The target was a bacterial NERD domain-containing protein, or possibly a single domain of it. Its site lay on helical segments and the loops near them, with both nonpolar and charged side chains on offer.

Target sequence: MVAKAKSPKIKETDLFPPVRDYLEKNGYTVRSEVRNCDIVAVKDSDVIVVELKTGMNVSLLIQATDRQRITDSVYVAIPDPPGRKGAHWRGIKRVLRQLELGLILVTFSPRRTIVSVAFDPLPYRRTKRSKRRGAVIQEVADRSADYNTGGSTRTPLVTAYRENAIYIACCLAEMGPSSPKALRAVGAGAKTTSILSSNFYGWFQRVARACYQVTESGRAETARFPEIHAQALDALKSCDGST

The starting binder, a 94-residue minibinder: STVEKFIRELRRIVRQAPDFDNIRIRVYRLDDDDDGGVKIRVILELNDDDDDDDDKIPLDLPGELFDEDDDNFPAVIRLFKKLLGVDPDDDDDQ

The predicted pose of the binder on its target:
Amino acid sequence: MVAKAKSPKIKETDLFPPVRDYLEKNGYTVRSEVRNCDIVAVKDSDVIVVELKTGMNVSLLIQATDRQRITDSVYVAIPDPPGRKGAHWRGIKRVLRQLELGLILVTFSPRRTIVSVAFDPLPYRRTKRSKRRGAVIQEVADRSADYNTGGSTRTPLVTAYRENAIYIACCLAEMGPSSPKALRAVGAGAKTTSILSSNFYGWFQRVARACYQVTESGRAETARFPEIHAQALDALKSCDGST
Amino acid sequence: STVEKFIRELRRIVRQAPDFDNIRIRVYRLDDDDDGGVKIRVILELNDDDDDDDDKIPLDLPGELFDEDDDNFPAVIRLFKKLLGVDPDDDDDQ
């Protein structure tokens, strides 16, 4: 149980010989780059590329997907993780499958090194989710709005959700108690009802069925975002124009 | 900045993506001095709505990817196009 408390850390160069040997045993002629991180293996008309890394990271994914410009048969090879966690490990495999990458695992043991192919690169078939597509797209699209409030470290960006919540607070500050329908009419967006009911920041108060008002804290927060407040005022003027 | 360009391009990719395969995307801009050199964290949520905490996969984009190196930025964009099912060779913007 406590057998490997002080084992040496596996280096990327440790992955090359066992993966090369595995490929050669399967009839491939192995060519390597000057750096031992990349493998090109050829058998007849088959070309396989293997990218070698000690762990899953964005650098590996970028390198592997860039190799897909050369061949469909691209694998990532990593050491077999000792503490396989269900959801996290499943998520990693899902990302690799969505990128149409194969996975090779290298298991180092005192007796021998074992190379296994977890899966081959295959076309990924996407499932339609029309109910949720709009929500995901809107949230990312609004993320580009530039309302970083802090120069201090670890301050999160203003998300599309938070920006929409601020806009709703601004509208309520000007309109008084209002319904989600009235707020959507002035541009509050499709998430208005859920933002009001979830009340994640404590800026809203339900005063009757389908009727919300801004709280004291919500009103204070609108003062920190004058540009969003101006957008709300412009929208109210446009809707209030009777002609 | 190169970070703002990335966020703008990611938004374009998301608009072009086919129906999602139960993926939610959250983007955080970080101070790379305090976060180990990471400038952008993209959180992928790969399951629909059952267990939010179990299937969140962070993709941490270090500041080096946003230097003026041409190879880094196009490669990052290709990664996200592939991940989201957008044709990487479709260069015509609408």

Structures and outcomes alike were computed, not measured, with each effect resting on a prediction model's score for the interface. Each design was built from the incumbent, the best so far, and compared with it.

## Design 1

Arg11Ala/Tyr28Ser was inferior by the score. Neither binder residue, in helix 1 and strand 1 respectively, had held a steady target contact, and afterward Ser28 only grazed the target's Asp142. The pose shifted, but the contacts did not explain the loss.

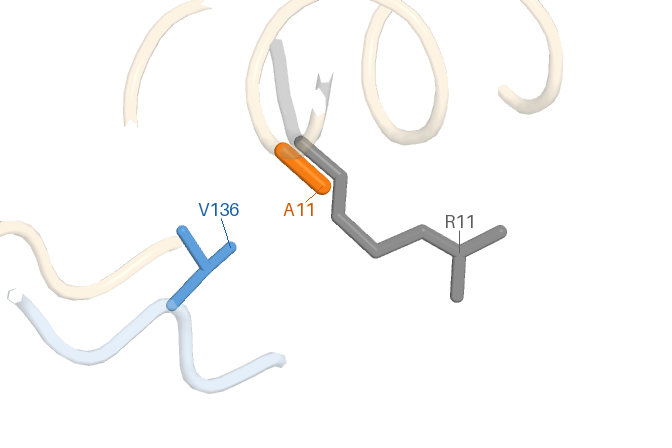
Arg11Ala near the target's Val136, with the old binder laid onto the new pose, the old side chain gray, the new one orange and target residues blue. Dashes in these pictures mark polar contacts in a single prediction; only those that persist from model to model count as bonds in the text.

## Design 2

For Arg11Met/Ala17Pro/Asp54Glu, the predicted effect was strongly negative. The binder's loop residues Ala17 and Asp54 had only brushed the target's Arg133 and Ala87. No reliable pose emerged, leaving the cause unclear.

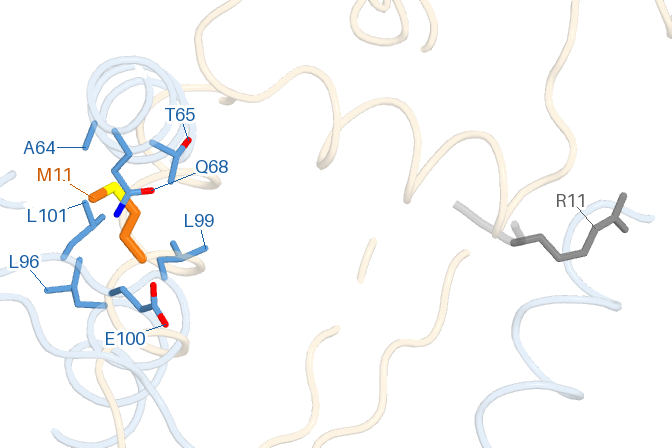
Arg11Met laid onto the earlier pose, with target residues including Thr65, Gln68 and Leu99.

## Design 3

Phe20His/Leu46Ile left the score essentially unchanged. In binder strand 2, Ile46 rested against the target's Gly91 and Arg94 as leucine had, though without the backbone hydrogen bond to Arg94. Loop position 20 stayed marginal as the pose shifted. A similarly sized hydrophobic side chain seemed acceptable at 46.

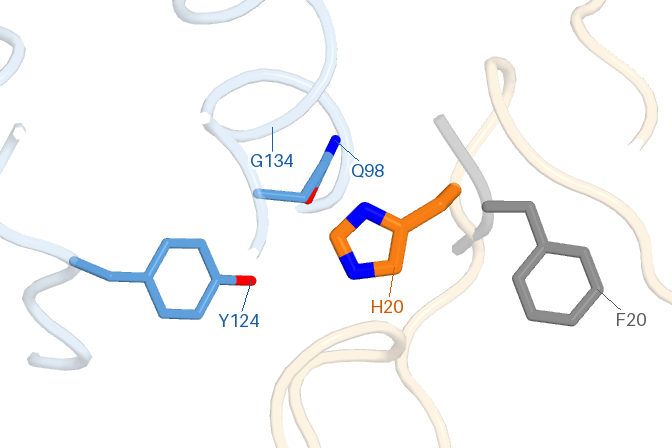
Phe20His with the target's Gln98, Tyr124 and Gly134, the old binder laid onto the new pose.

## Design 4

Asp21Asn/Leu59Glu/Leu83Phe proved far inferior by the score, with no dependable pose. The binder's Asp21 had hydrogen-bonded to the target's Tyr124. Leu59 in strand 3 had lain against target Val58, and Leu83 in helix 2 against target Val95 and Leu99. Adding charge or bulk to these nonpolar contacts may have disrupted them.

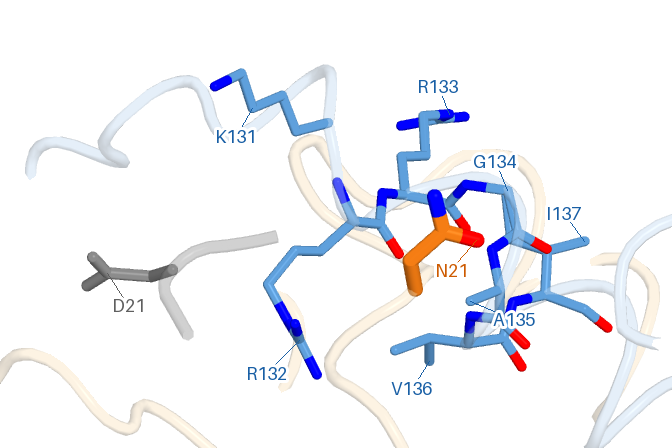
Asp21Asn laid onto the earlier pose, beside target residues Lys131 through Ile137.

## Design 5

The predicted effect of Ile7Glu/Asp53Glu/Pro74Lys was positive, and this became the incumbent. None of these positions touched the target steadily, before or after. The pose shifted, and the binder's Lys82 traded packing against target Glu100 for Thr65. Removing a proline from helix 2 might have steadied it, but the contacts offered no direct explanation.

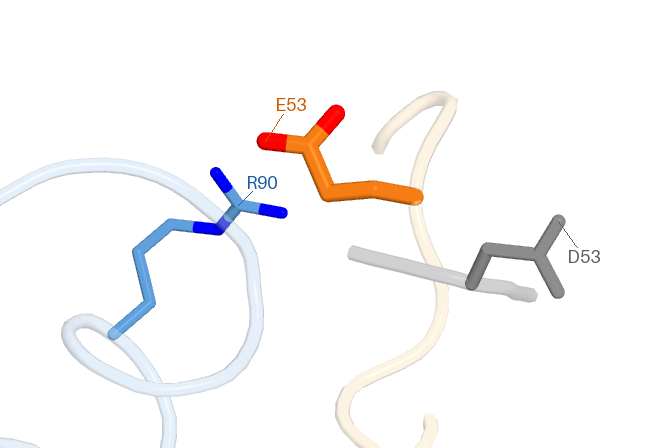
Asp53Glu near the target's Arg90, with the old binder laid onto the new pose.

## Design 6

Asp21Ser/Glu53Asp came out inferior by the score. Binder Asp21 had by now been leaning on the target's Ser130, a contact that serine lacked. Loop position 53 made no steady contact either way. The binder adopted a different pose, and neither replacement could be singled out.

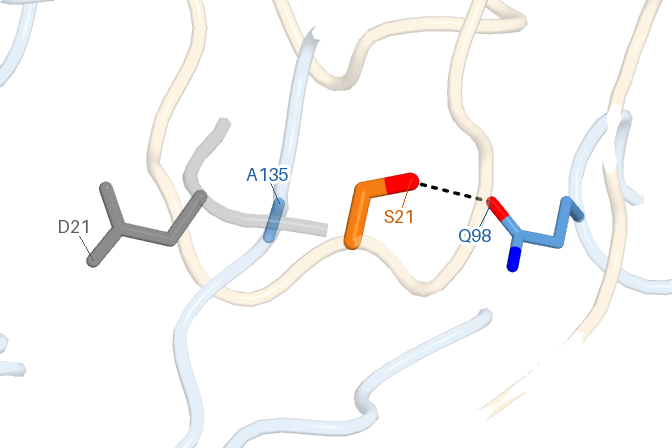
Asp21Ser with the target's Gln98 and Ala135, the old binder laid onto the new pose.

## Design 7

With Leu46Gly/Asn47Gln/Gly85Arg, the predicted effect was negative. Lacking a side chain, binder Gly46 hardly reached the target's Arg94, where leucine had packed and made a backbone hydrogen bond. The new Arg85 formed a salt bridge with target Glu100 but also pressed against the like-charged Arg126, which may have offset the gain.

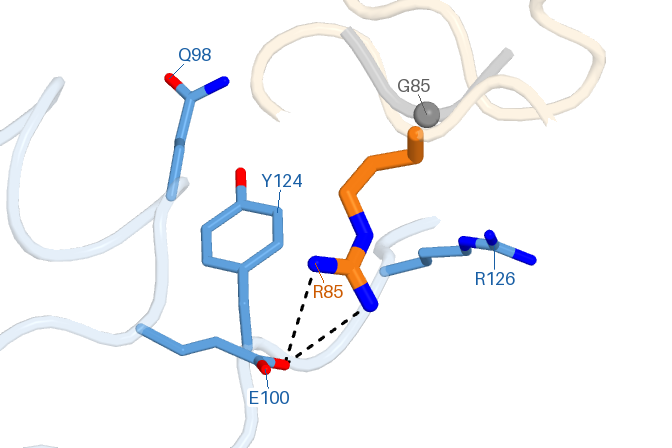
Gly85Arg with the target's Gln98, Glu100, Tyr124 and Arg126, the old binder laid onto the new pose.

## Design 8

Leu46Glu/Asn47Leu/Leu83Phe was far inferior by the score and yielded no trustworthy pose. It replaced two binder leucines, one against the target's Arg94 and the other against Val95 and Leu99. Phe83 had now appeared in two large losses, suggesting a poor fit for the ring, though it was never tested alone.

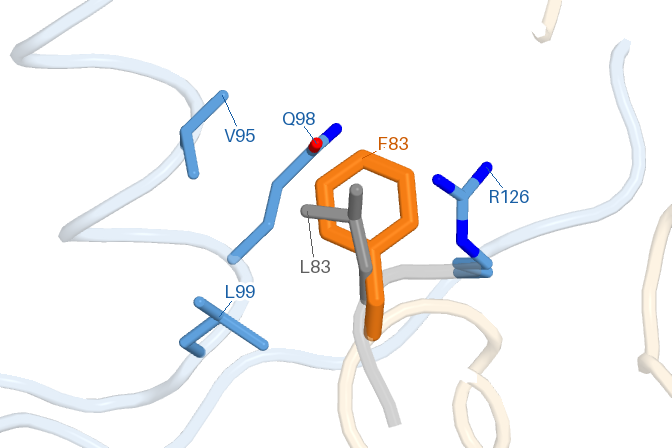
Leu83Phe with the target's Val95, Gln98, Leu99 and Arg126.

## Design 9

Leu59Asp/Arg78Val had a large negative predicted effect. In a different pose, binder position 59 left the target's Val58 for His88. Val78 removed a like-charge pairing between binder helix 2 and target Arg69, which should have helped. As in design 4, an acid at the nonpolar position 59 was a plausible culprit.

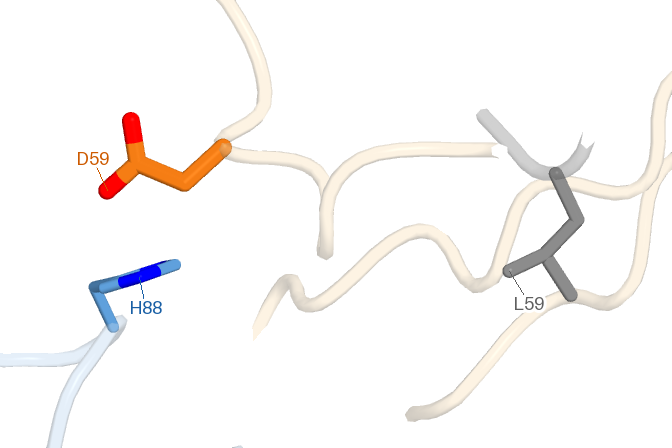
Leu59Asp beside the target's His88, with the old binder laid onto the new pose.

## Design 10

By the score, Leu46Val/Ile57Gln was inferior. The shorter Val46 lost the target's Arg94, and the binder's Asp48 lost its salt bridge there too. In strand 3, Gln57 hydrogen-bonded to the backbone of target Ala87 and still touched Gly91, but gave up Val95. The polar bond apparently did not repay the lost packing.

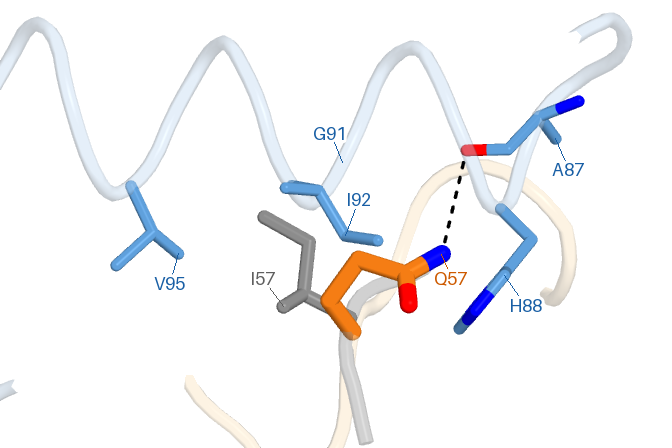
Ile57Gln with the target's Ala87, His88, Gly91, Ile92 and Val95.

## Design 11

The predicted effect of Glu53Asp/Leu61Asn was negative. Binder Asn61, in strand 3, abandoned the target's Val58, although the neighboring Pro62 moved onto it. Asp53 merely skimmed target Ala87 and Arg90. A polar amide probably suited the valine less well than leucine had.

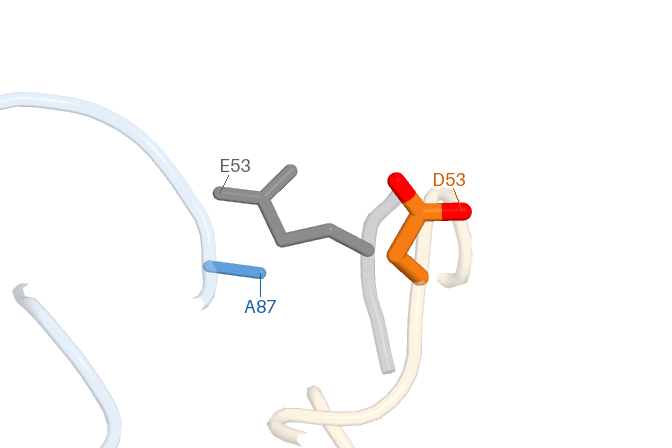
Glu53Asp near the target's Ala87, with the old binder laid onto the new pose.

## Design 12

Pro18Asn/Leu65Met/Lys82Ala was inferior to the incumbent by the score. Binder Met65 gained packing against the target's Ile62. However, Asn18 largely lost proline's contacts with target Arg126 and Lys128, and Ala82 seemed too short to cover Thr65 and Leu99 as lysine had.

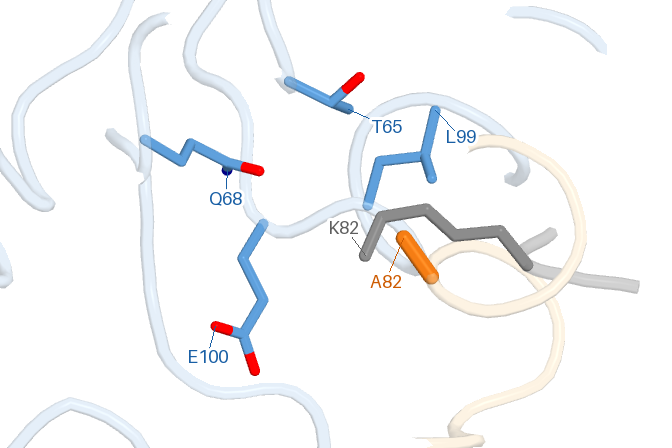
Lys82Ala with the target's Thr65, Gln68, Leu99 and Glu100.

## Design 13

For Asp48Gln/Gln94Trp, the predicted effect was neutral. The binder's loop lost a salt bridge to target Arg94 and a backbone hydrogen bond to Arg129, while its last residue stayed clear of the target. Those Asp48 contacts therefore looked dispensable.

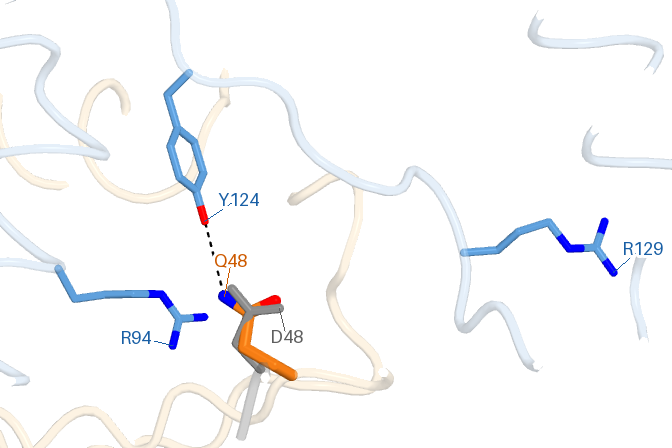
Asp48Gln with the target's Arg94, Tyr124 and Arg129.

## Design 14

Lys82Leu/Leu83Tyr/Gln94Tyr was far inferior by the score, and no credible pose remained. Binder residues 82 and 83 had together covered the target's Thr65, Val95 and Leu99. Another aromatic ring at 83 fitted the idea of limited room, although Lys82 was lost at the same time.

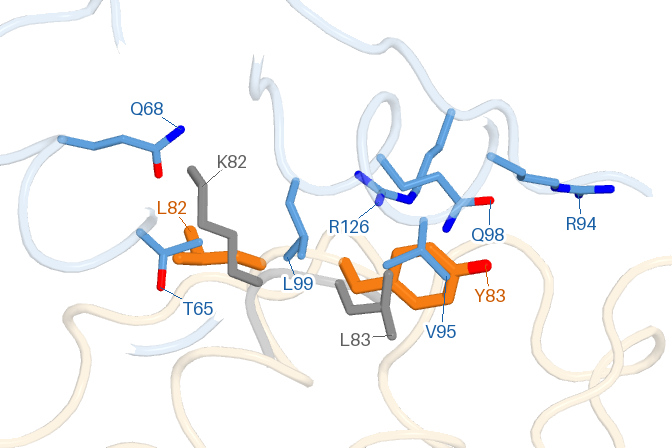
Leu83Tyr and Lys82Leu laid onto the earlier pose, with target residues including Thr65, Val95, Leu99 and Arg126.

## Design 15

Asp48Glu/Asp55Tyr/Lys82Tyr gave a strongly negative predicted effect. Binder Tyr82 kept its packing and added hydrogen bonds to the target's Gln68, Glu100 and Leu99 backbone, while Tyr55 lay on Ala87, Arg90 and Gly91. But target Arg94 lost its salt bridges to binder positions 48 and 55, and its hydrogen bond to the Leu46 backbone. Leaving that arginine without an acidic partner may have outweighed the gains.

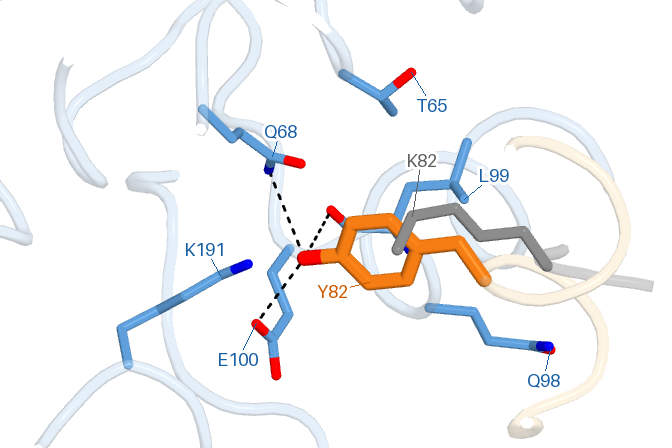
Lys82Tyr with target residues including Thr65, Gln68, Leu99 and Glu100.

## Design 16

Leu46Phe/Lys56Val was superior by the score and became the incumbent. Binder Phe46 kept the packing against target Arg94, though not the backbone hydrogen bond. Val56 packed against target Ala87 and formed a backbone-to-backbone hydrogen bond with it, where lysine had made no steady contact.

As the pose shifted, binder Asp54 and Asp55 engaged target Arg90 and Ile57 reached Ile92, while Leu59 left Val58. Valine favors strands and aromatic rings pair well with arginine, so either replacement could have helped.

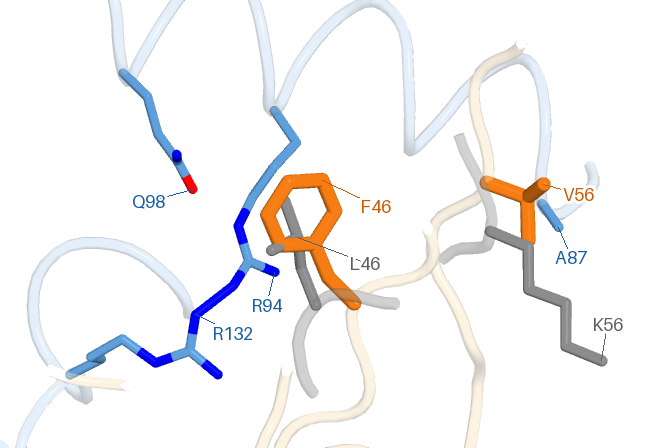
Leu46Phe and Lys56Val with the target's Ala87, Arg94, Gln98 and Arg132.

## Design 17

The predicted effect of Asp49Glu/Leu84Phe was positive, and both replacements were kept. Binder Glu49 made no steady contact, and Phe84, like leucine, only grazed the target's Gln98 and Arg126. Elsewhere, binder Phe46 gained target Val95 and Ala75 gained Ile62, so the benefit may have been indirect.

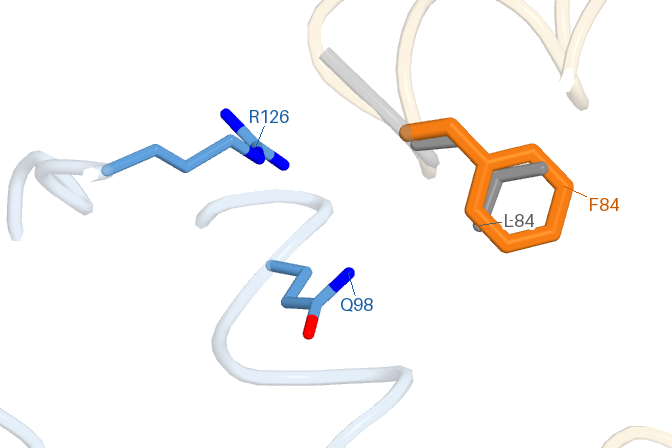
Leu84Phe with the target's Gln98 and Arg126, the old binder laid onto the new pose.

## What the target wanted

Design 17 was the best overall, far superior to the start by the score, with a confidently predicted interface. It carried Ile7Glu/Leu46Phe/Asp49Glu/Asp53Glu/Lys56Val/Pro74Lys/Leu84Phe.

Final sequence: STVEKFERELRRIVRQAPDFDNIRIRVYRLDDDDDGGVKIRVILEFNDEDDDEDDVIPLDLPGELFDEDDDNFKAVIRLFKKLFGVDPDDDDDQ

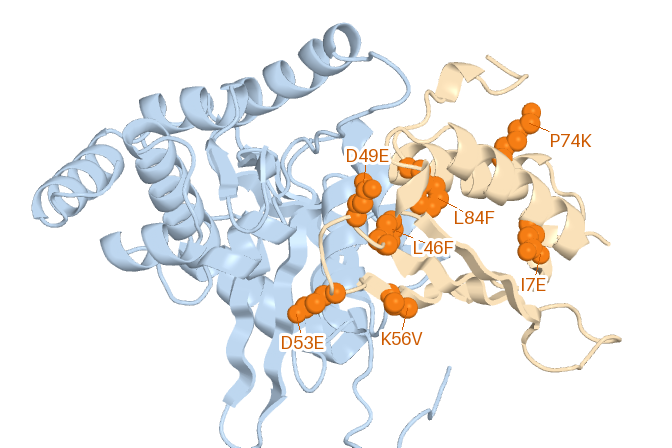
The final complex, with the target pale blue, the binder pale orange and side chains that differ from the start as orange spheres.

The predictions favored a nonpolar core. Binder Ile57, Leu59 and Leu61 in strand 3, with Ala75, Leu79 and Leu83 in helix 2, covered the target's Val58, Leu61, Ile62, Ile92, Val95 and Leu99. Binder position 46 suited a sizable hydrophobic side chain against target Arg94, and valine at 56 sat against Ala87. At the rim, binder Glu53 and Asp55 paired with target Arg90, Asp55 also with Arg94, and the long Lys82 lay across Thr65 and Leu99.

The predictions disfavored acids at binder position 59, polar amides at 57 and 61, aromatic rings at 83, small or acidic residues at 46, and leaving target Arg94 without an acidic partner. Because replacements always came in groups, each of these preferences remained an inference.